# Replacements in a nanobody directed at a Bacillales YCII-related protein

A loop phenylalanine marks this site on the YCII-related domain-containing protein from Bacillales. It belongs to a nonpolar patch, with several glutamates nearby. The binder is a 115-residue nanobody. All structures and binding effects described here are computed rather than measured.

Target sequence: MKYFMVLLPMLDEEKSKQYRQDHLDYIAKKDEEGHVFAKGRFVDGFGGMVIYIAEDLAHAESIAKEDPYVVKEARTYEIHEWEMTTRAVLPE

Starting nanobody: QLQLVESGGGLVQAGGSMRLSCAASRNIDDHLVGWHRQAPGKQRELVAKIRDDETSYADSVKGRFTISRDNTKNTVYLQMNSLKVEDTAVYYCAAIDFSAFELYWGQGTQVTVSS

Co-folded model of the target and the binder:
């Protein structure tokens, strides 16, 4: 399993408000499926970020593209595979 | 820091054409650039965006508007054809700098479509 950083910059503030709950529900579903390592918003208003767990870039990108924020163009996305190093105890 | 300056707006008859320009104060080759509009009493909406060669459009403007860029001039264009009175709005250019985590806006240019 690999880690992918997905940046979600703001495109449309009104659509972001409109689809926020759909986005949160989507992330929660992917989290329950074991695909979410971490998530959050940038406090400066630039947008948000999700760290996905996936088999490869194509898999991670398919997950990112189905996010309601991306589908509705409330946000755009940029994705990078991240060779993560952490002091945290990782699950499994 | 990035400055964006829109130009090319004005008054045009319905059915006419107009091209908007968004001039950037520095290289924006790796930025996502979008055109947004805000009609009186309406919320701002994204009408077109471009990143690299990938473009997308709002349904209300598909087939009539074309976004393009000239990287040698740090400029993004919005060609607007078959204009309708409903296209009357202030048009804003916006850019996302992914590496700097910054979002930039221009001050806007007025487009008025008369019947």
């Amino acid at each position: 399993m690999k880690y992918f950083m997905v940046l979600l910059p703001m495109l449309d503030e009104e659509k972001s408000k409109q689809y926020r709950q759909d986005h949160l529900d989507y992330i929660a579903k992917k989290d329950e499926e074991g695909h979410v390592f971490a998530k959050g918003r940038f406090v400066d208003g630039f947008g948000g970020m999700v760290i996905y767990i996936a088999e490869d870039l194509a898999h991670a990108e398919s997950i990112a593209k189905e996010d309601p924020y991306v589908v509705k163009e409330a946000r755009t996305y940029e994705i990078h595979e991240w060779e993560m190093t952490t002091r945290a105890v990782l699950p499994e | 820091q990035l400055q964006l300056v829109e130009s090319g707006g004005g008054l045009v008859q319905a059915g006419g054409s107009m091209r908007l320009s968004c001039a950037a104060s520095r290289n924006i080759d790796d930025h996502l650039v979008g055109w947004h509009r805000q009609a009186p009493g309406k919320q701002r909406e994204l009408v077109a965006k471009i990143r690299d060669d990938e473009t997308s459009y709002a349904d209300s403007v598909k087939g009539r508007f074309t976004i393009s860029r000239d990287n040698t001039k740090n400029t993004v264009y919005l060609q607007m054809n078959s204009l309708k009175v409903e296209d009357t709005a202030v048009y804003y250019c916006a850019a996302i700098d992914f590496s700097a985590f910054e979002l930039y806006w221009g001050q806007g240019t007025q487009v008025t479509v008369s019947s």

Numbering is sequential along each chain and follows no antibody scheme. In the starting model, binder CDR3 covers the nonpolar patch: Ile96 meets target Pro9 and Phe46, Phe98 meets Pro9, Thr76 and Glu78, and Phe101 meets Leu7, Phe42 and Phe46. In CDR2, Lys49 and Ser56 engage target Glu73, and Arg51 pairs with target Glu78. CDR1 Leu32 touches target Thr76, while framework Gln43 and Leu46 reach target Glu14 and Leu11, respectively.

Each step is made from, and compared with, the parent, meaning the best design so far.

## Step 1: p.Ile96Leu and p.Phe98Asp

In the computational screen, p.Ile96Leu with p.Phe98Asp is predicted to weaken binding greatly. Both original CDR3 side chains rest against target Pro9, and the variant cannot be placed reliably. Aspartate removes an aromatic surface and puts negative charge near target Glu78, a plausible penalty, although the altered branching of leucine may also matter.

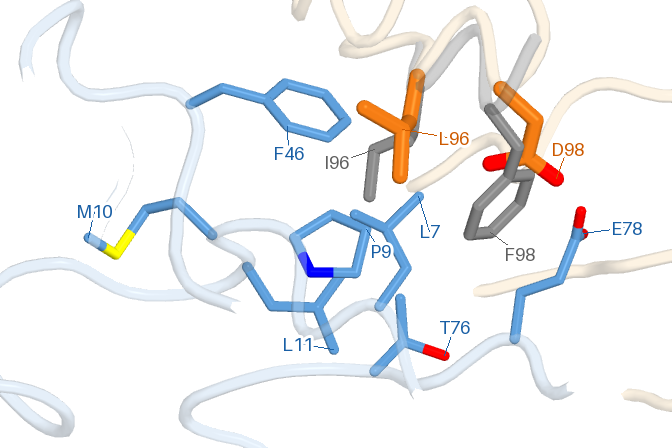
Binder p.Ile96Leu and p.Phe98Asp are overlaid on the parent pose, with old side chains gray, new ones orange, and target residues, including Pro9, Phe46 and Glu78, blue. Each close-up shows one of several predicted models, with close polar atoms joined by dashes; the description keeps to bonds found in a majority of the models.

## Step 2: p.Leu32Val and p.Glu102Pro

With p.Leu32Val and p.Glu102Pro, modelled binding drops sharply. In the parent, Leu32 contacts target Thr76 and Glu102 only grazes target Phe46. No dependable complex emerges for the variant. Valine may be too short to keep its contact, or proline may distort the CDR3 backbone.

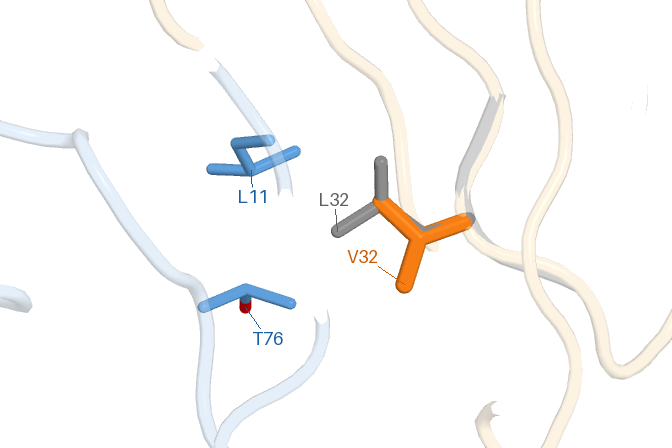
Binder p.Leu32Val is overlaid on the parent pose beside target Leu11 and Thr76.

## Step 3: p.Asp29Ile and p.Glu102Lys

If p.Asp29Ile and p.Glu102Lys are introduced, the predicted verdict is improvement, and both are carried forward. Contacts at these positions do not explain it: binder residue 29 has no stable target partner before or after, and residue 102 still only brushes target Phe46. A more positive binder may suit this glutamate-rich site, but neither replacement can be credited alone.

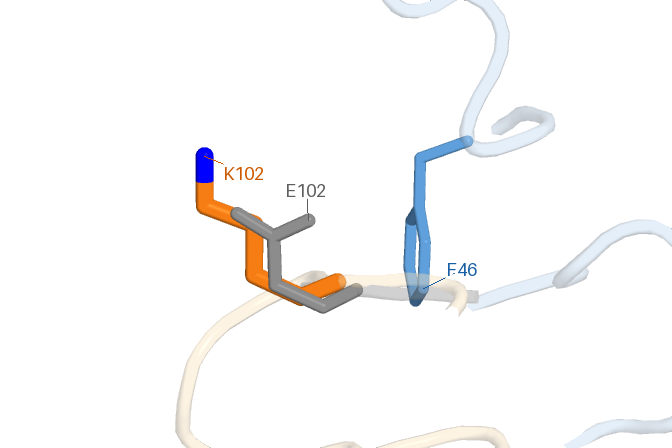
Binder p.Glu102Lys is shown with target Phe46.

## Step 4: p.Phe98Tyr and p.Lys102Ser

The binder bearing p.Phe98Tyr and p.Lys102Ser falls far below the parent in predicted binding. Tyrosine keeps the ring's contacts with target Pro9, Thr76 and Glu78, and serine remains marginal to target Phe46. Elsewhere, binder Leu32 loses a contact it makes with target Leu11 in the parent. The added hydroxyl or the lost charge could be responsible.

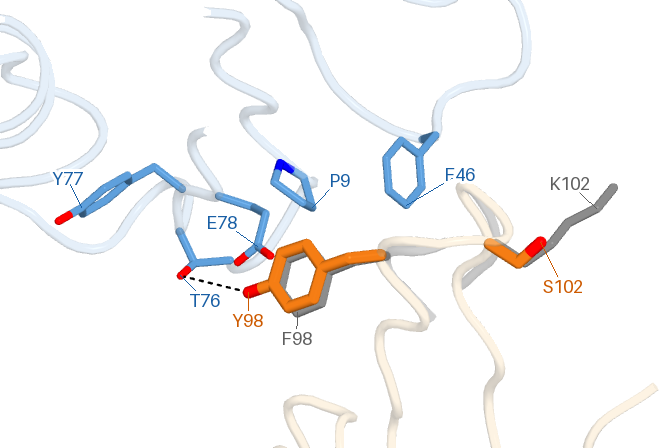
Binder p.Phe98Tyr and p.Lys102Ser appear with target Pro9, Phe46, Thr76 and Glu78.

## Step 5: p.Leu103Arg

The computed result for p.Leu103Arg is improved binding, and this variant becomes the parent. Leucine at this CDR3 position lies against target Phe46. Arginine instead contacts target Met10, hydrogen-bonds to the backbone of Met10 and Leu11, and forms a salt bridge with Glu13. The gain probably comes from a long side chain whose charged tip offers several hydrogen-bond donors to one target loop.

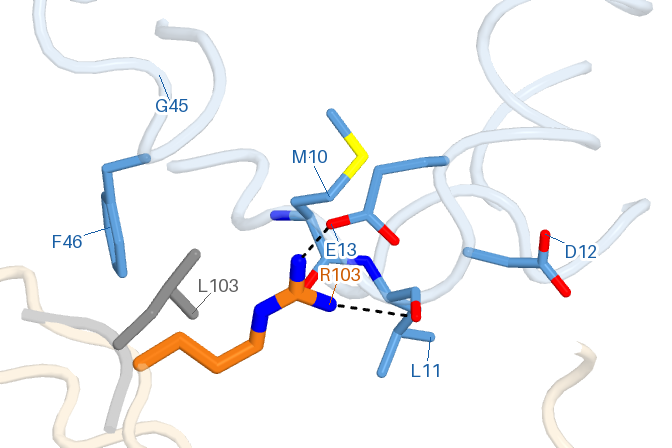
Binder p.Leu103Arg is shown with target Met10, Leu11, Glu13 and Phe46.

## Step 6: p.Leu32Arg and p.Arg51Ser

Together, p.Leu32Arg and p.Arg51Ser are predicted to weaken binding severely. In the parent, Leu32 touches target Leu11 and Thr76, while Arg51 forms a salt bridge with target Glu78 and a hydrogen bond to the Tyr77 backbone. The variant's placement is uncertain. Serine cannot form that salt bridge, and arginine brings charge to a largely nonpolar contact, so either could contribute.

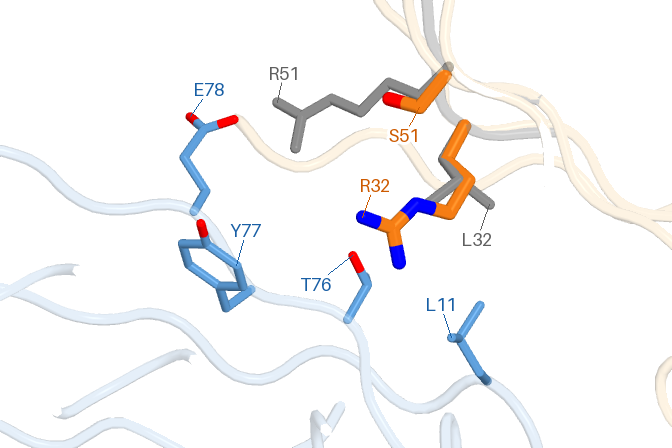
Binder p.Leu32Arg and p.Arg51Ser are overlaid on the parent pose near target Leu11, Thr76, Tyr77 and Glu78.

## Step 7: p.Arg51Tyr and p.Lys102Glu

With p.Arg51Tyr and p.Lys102Glu, binding drops steeply according to the model, which finds no reliable arrangement. Tyrosine lacks the charge that pairs binder Arg51 with target Glu78, and position 102 regains its original acid. Both changes make the binder more negative, which probably suits this acidic site poorly.

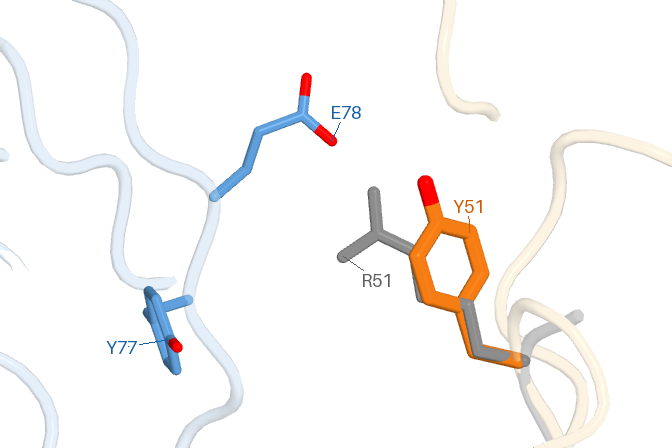
Binder p.Arg51Tyr is overlaid on the parent pose beside target Tyr77 and Glu78.

## Step 8: p.Arg51Tyr and p.Arg103Phe

If p.Arg51Tyr is combined with p.Arg103Phe, the expected result is severe impairment. The parent's two arginines pair with target Glu78 and Glu13, respectively, and both hydrogen-bond to target backbone. The variant's contacts cannot be assigned with confidence, but neutral rings can replace neither salt bridge.

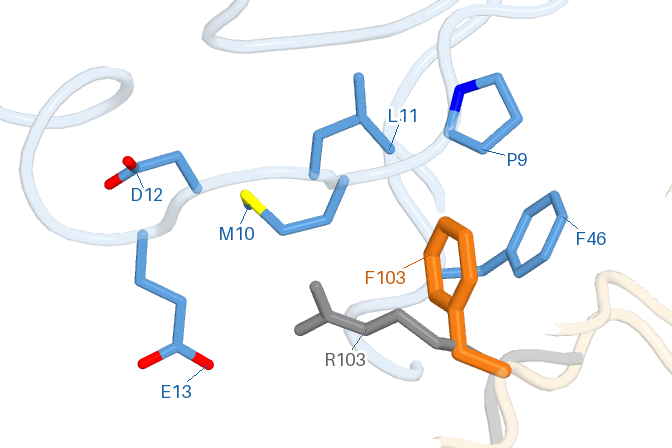
Binder p.Arg103Phe appears with target Met10, Leu11, Glu13 and Phe46.

## Step 9: p.Asp97Leu

The binder bearing p.Asp97Leu underperforms the parent by a wide predicted margin. CDR3 Asp97 only skims target Phe46, and leucine makes no lasting target contact. However, binder Arg103 loses its salt bridge with target Glu13 and its hydrogen bond to the Leu11 backbone. Aspartate may therefore act indirectly, holding CDR3 in a shape that positions the arginine.

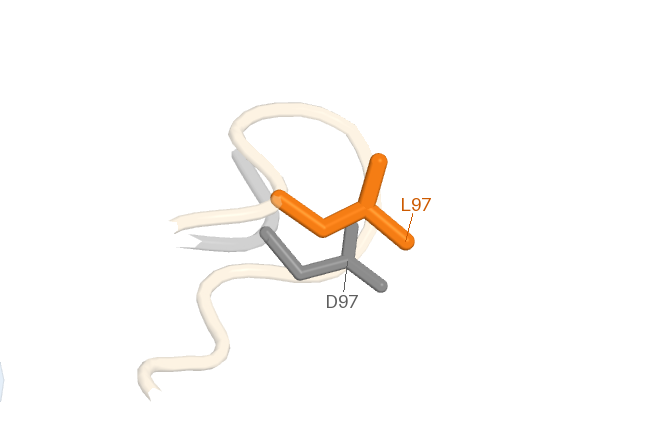
Binder p.Asp97Leu is shown with no target residue close enough to draw.

## Step 10: p.Ser56Gly and p.Phe101Asp

The prediction for p.Ser56Gly with p.Phe101Asp is much poorer binding, without a well-defined complex. Glycine removes the CDR2 hydroxyl available to bond with target Glu73. Aspartate replaces the ring that lies against target Leu7, Phe42 and Phe46. Burying a charge there is likely to be costly, although the two effects are not separated.

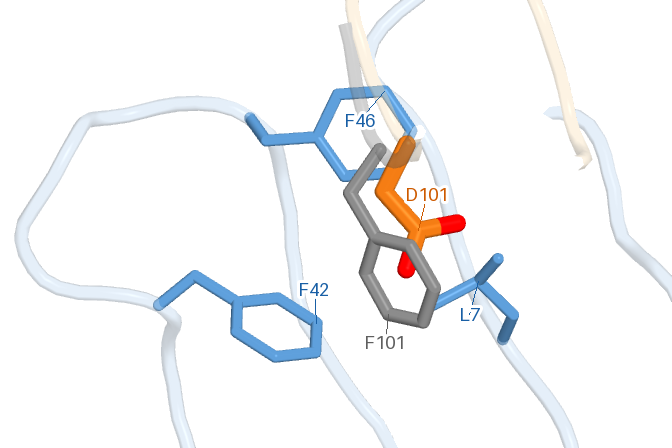
Binder p.Phe101Asp is overlaid on the parent pose among target Leu7, Phe42 and Phe46.

## Step 11: p.Phe98Lys

In the screen, p.Phe98Lys is predicted to weaken binding greatly. The parent's ring spans target Pro9, Thr76 and Glu78, whereas the lysine variant has no trustworthy placement. Although lysine could in principle pair with Glu78, this position appears to need nonpolar surface more than complementary charge.

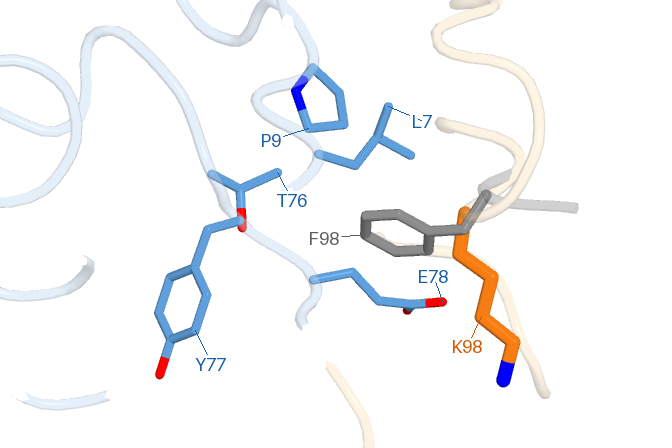
Binder p.Phe98Lys is overlaid on the parent pose near target Pro9, Thr76 and Glu78.

## Step 12: p.Phe98Trp

With p.Phe98Trp, modelled binding drops sharply. Tryptophan touches target Pro9, Thr76 and Glu78 just as phenylalanine does, so the contacts do not explain the loss. The larger ring system may fit the same space less comfortably.

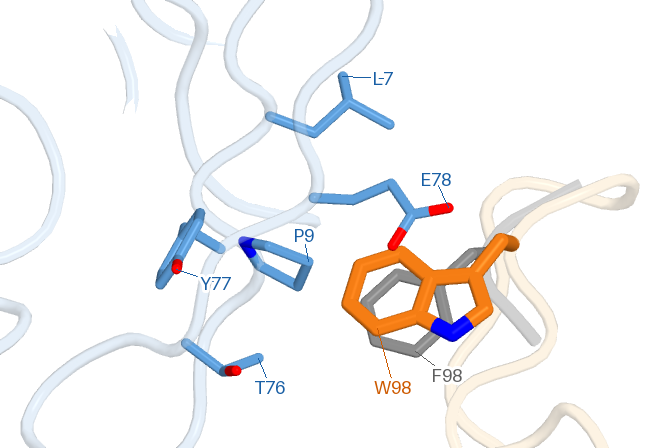
Binder p.Phe98Trp is shown with target Leu7, Pro9, Thr76 and Glu78.

## Step 13: p.Phe98Trp and p.Arg103His

If p.Phe98Trp is joined by p.Arg103His, the predicted verdict is severe impairment, and the binding geometry is unresolved. Histidine is shorter than arginine and mostly neutral, so it is unlikely to keep the salt bridge with target Glu13. Its share of the loss is unclear, because tryptophan alone already carries a large penalty.

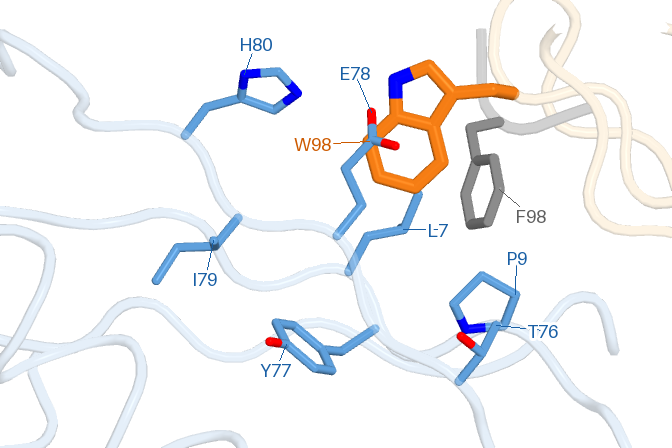
Binder p.Phe98Trp is overlaid on the parent pose near target Pro9 and Thr76 through His80.

## Step 14: p.Leu32Gln

The binder bearing p.Leu32Gln is predicted to perform far worse than the parent. Leucine sits against target Leu11 and Thr76, while the glutamine variant cannot be positioned with confidence. Glutamine is similar in size but polar, which suggests that this CDR1 contact depends on nonpolar packing.

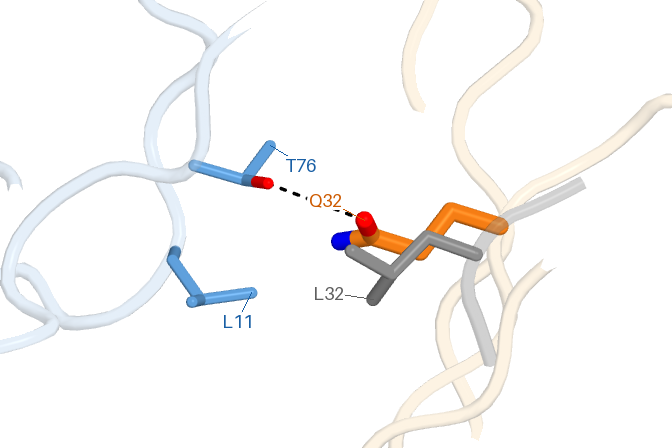
Binder p.Leu32Gln appears beside target Leu11 and Thr76.

## Step 15: p.Phe98Val

The computed result for p.Phe98Val is poorer binding, though the loss is smaller than with lysine or tryptophan. Valine retains contact with target Glu78 but gives up Pro9 and Thr76, and binder Arg51 loses its hydrogen bond to the target Tyr77 backbone. A small nonpolar side chain seems to fit here while leaving the space underfilled.

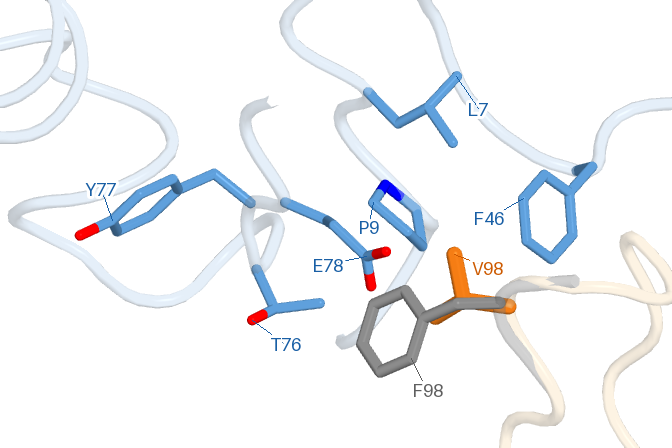
Binder p.Phe98Val is shown with target Pro9, Thr76, Tyr77 and Glu78.

## Step 16: p.Arg51Tyr and p.Ile96Phe

Together, p.Arg51Tyr and p.Ile96Phe are predicted to weaken binding severely, leaving no reliable complex. Tyrosine again removes the charged partner of target Glu78, and phenylalanine may crowd the space that isoleucine occupies against target Pro9 and Phe46. Every pairing with p.Arg51Tyr so far fares badly, but none isolates it.

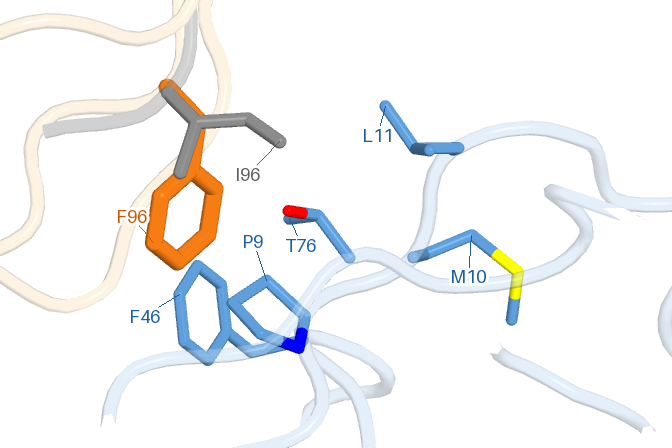
Binder p.Ile96Phe is overlaid on the parent pose near target Pro9, Leu11 and Phe46.

## Step 17: p.Ile96Asp

With p.Ile96Asp, binding falls steeply in the model, and the binder's position becomes uncertain. Isoleucine offers a branched hydrocarbon surface to target Pro9 and Phe46. Aspartate would have to shed water there without gaining a charged partner, which probably accounts for the loss.

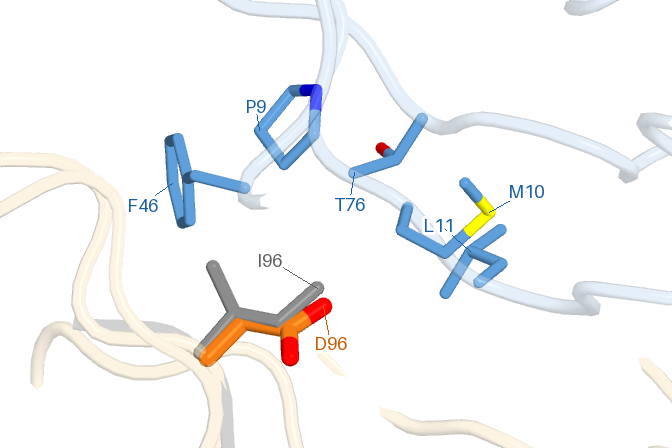
Binder p.Ile96Asp is overlaid on the parent pose beside target Pro9, Leu11 and Phe46.

## Step 18: p.Lys102His

If p.Lys102His is introduced, predicted binding is essentially unchanged, and the parent keeps lysine. Both side chains make only glancing contact with target Phe46. Since histidine is mostly neutral, a full positive charge appears unnecessary at this peripheral CDR3 position.

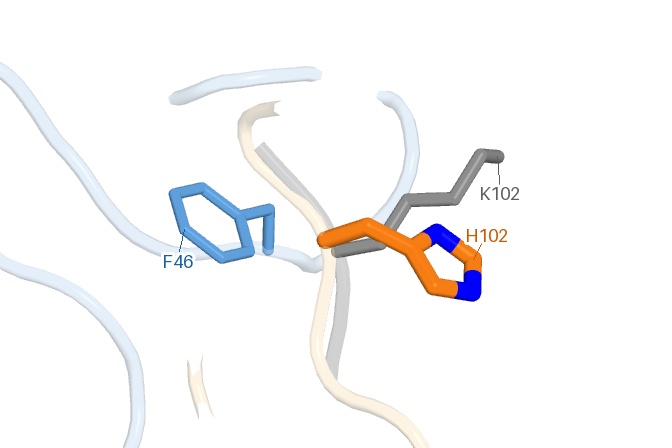
Binder p.Lys102His is shown with target Phe46.

## Step 19: p.Leu32Phe and p.Arg103Trp

The binder bearing p.Leu32Phe and p.Arg103Trp falls far short of the parent in predicted binding. Phenylalanine preserves the contacts with target Leu11 and Thr76. Tryptophan keeps the hydrogen bond to the target Met10 backbone and lies against Leu11 and Phe46, but lacks the Glu13 salt bridge and the Leu11 backbone bond.

Elsewhere, binder Phe98 loses target Thr76, while binder His31 and Gln43 gain hydrogen bonds to target Glu78 and Glu14, respectively. These additions apparently do not offset the losses.

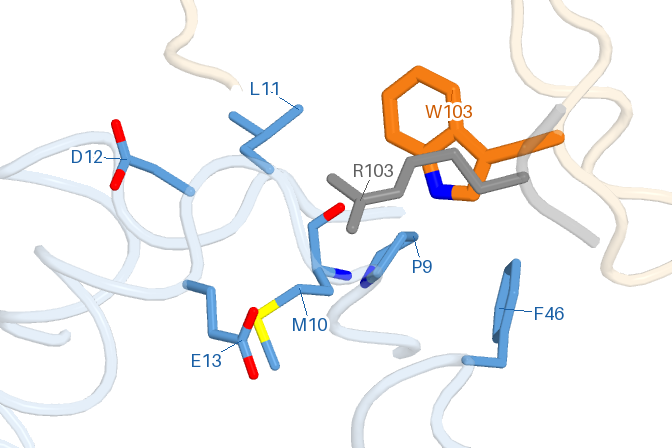
Binder p.Arg103Trp appears with target Met10, Leu11, Glu13 and Phe46.

## The design with p.Asp29Ile, p.Glu102Lys and p.Leu103Arg

The best design carries p.Asp29Ile and p.Glu102Lys from step 3 and p.Leu103Arg from step 5. Its predicted binding is far better than that of the starting nanobody, and its interface is modelled with confidence.

Final nanobody: QLQLVESGGGLVQAGGSMRLSCAASRNIIDHLVGWHRQAPGKQRELVAKIRDDETSYADSVKGRFTISRDNTKNTVYLQMNSLKVEDTAVYYCAAIDFSAFKRYWGQGTQVTVSS

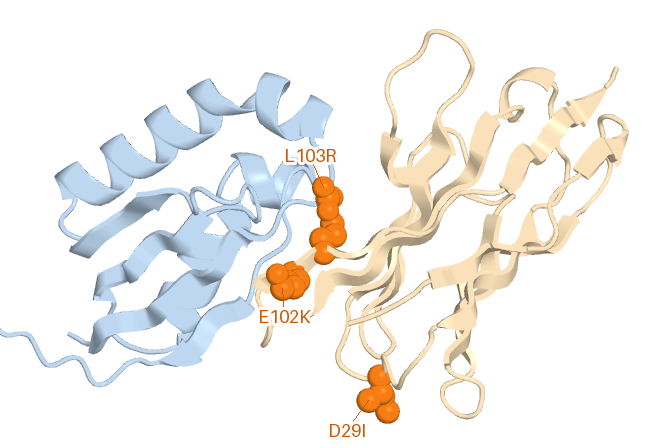
The whole final complex shows the target in pale blue and the binder in pale orange, with the side chains from p.Asp29Ile, p.Glu102Lys and p.Leu103Arg as orange spheres.

## What the target wants from a binder

The predictions favor a closely fitted nonpolar core: binder Ile96 against target Pro9 and Phe46, Phe98 against Pro9 and Thr76, and Leu32 against Leu11 and Thr76. Single replacements support all three, and position 98 prefers phenylalanine to both smaller and larger side chains. Binder Phe101 extends the core over target Leu7, Phe42 and Phe46, although it is replaced only in a pair.

Around this core, the models favor partners for the target's glutamates. The clearest is binder Arg103, which engages target Glu13 and the nearby backbone, apparently with support from binder Asp97. Binder Arg51 serves target Glu78, and binder Lys49 and Ser56 serve target Glu73, though these roles rest on contacts or paired replacements. Removing the acids at binder positions 29 and 102 together is also favored, and position 102 accepts lysine or histidine.

The predictions argue against charged or polar side chains in the core, exchanging the interface arginines for aromatic rings, and treating a residue as free to change merely because it makes little contact with the target.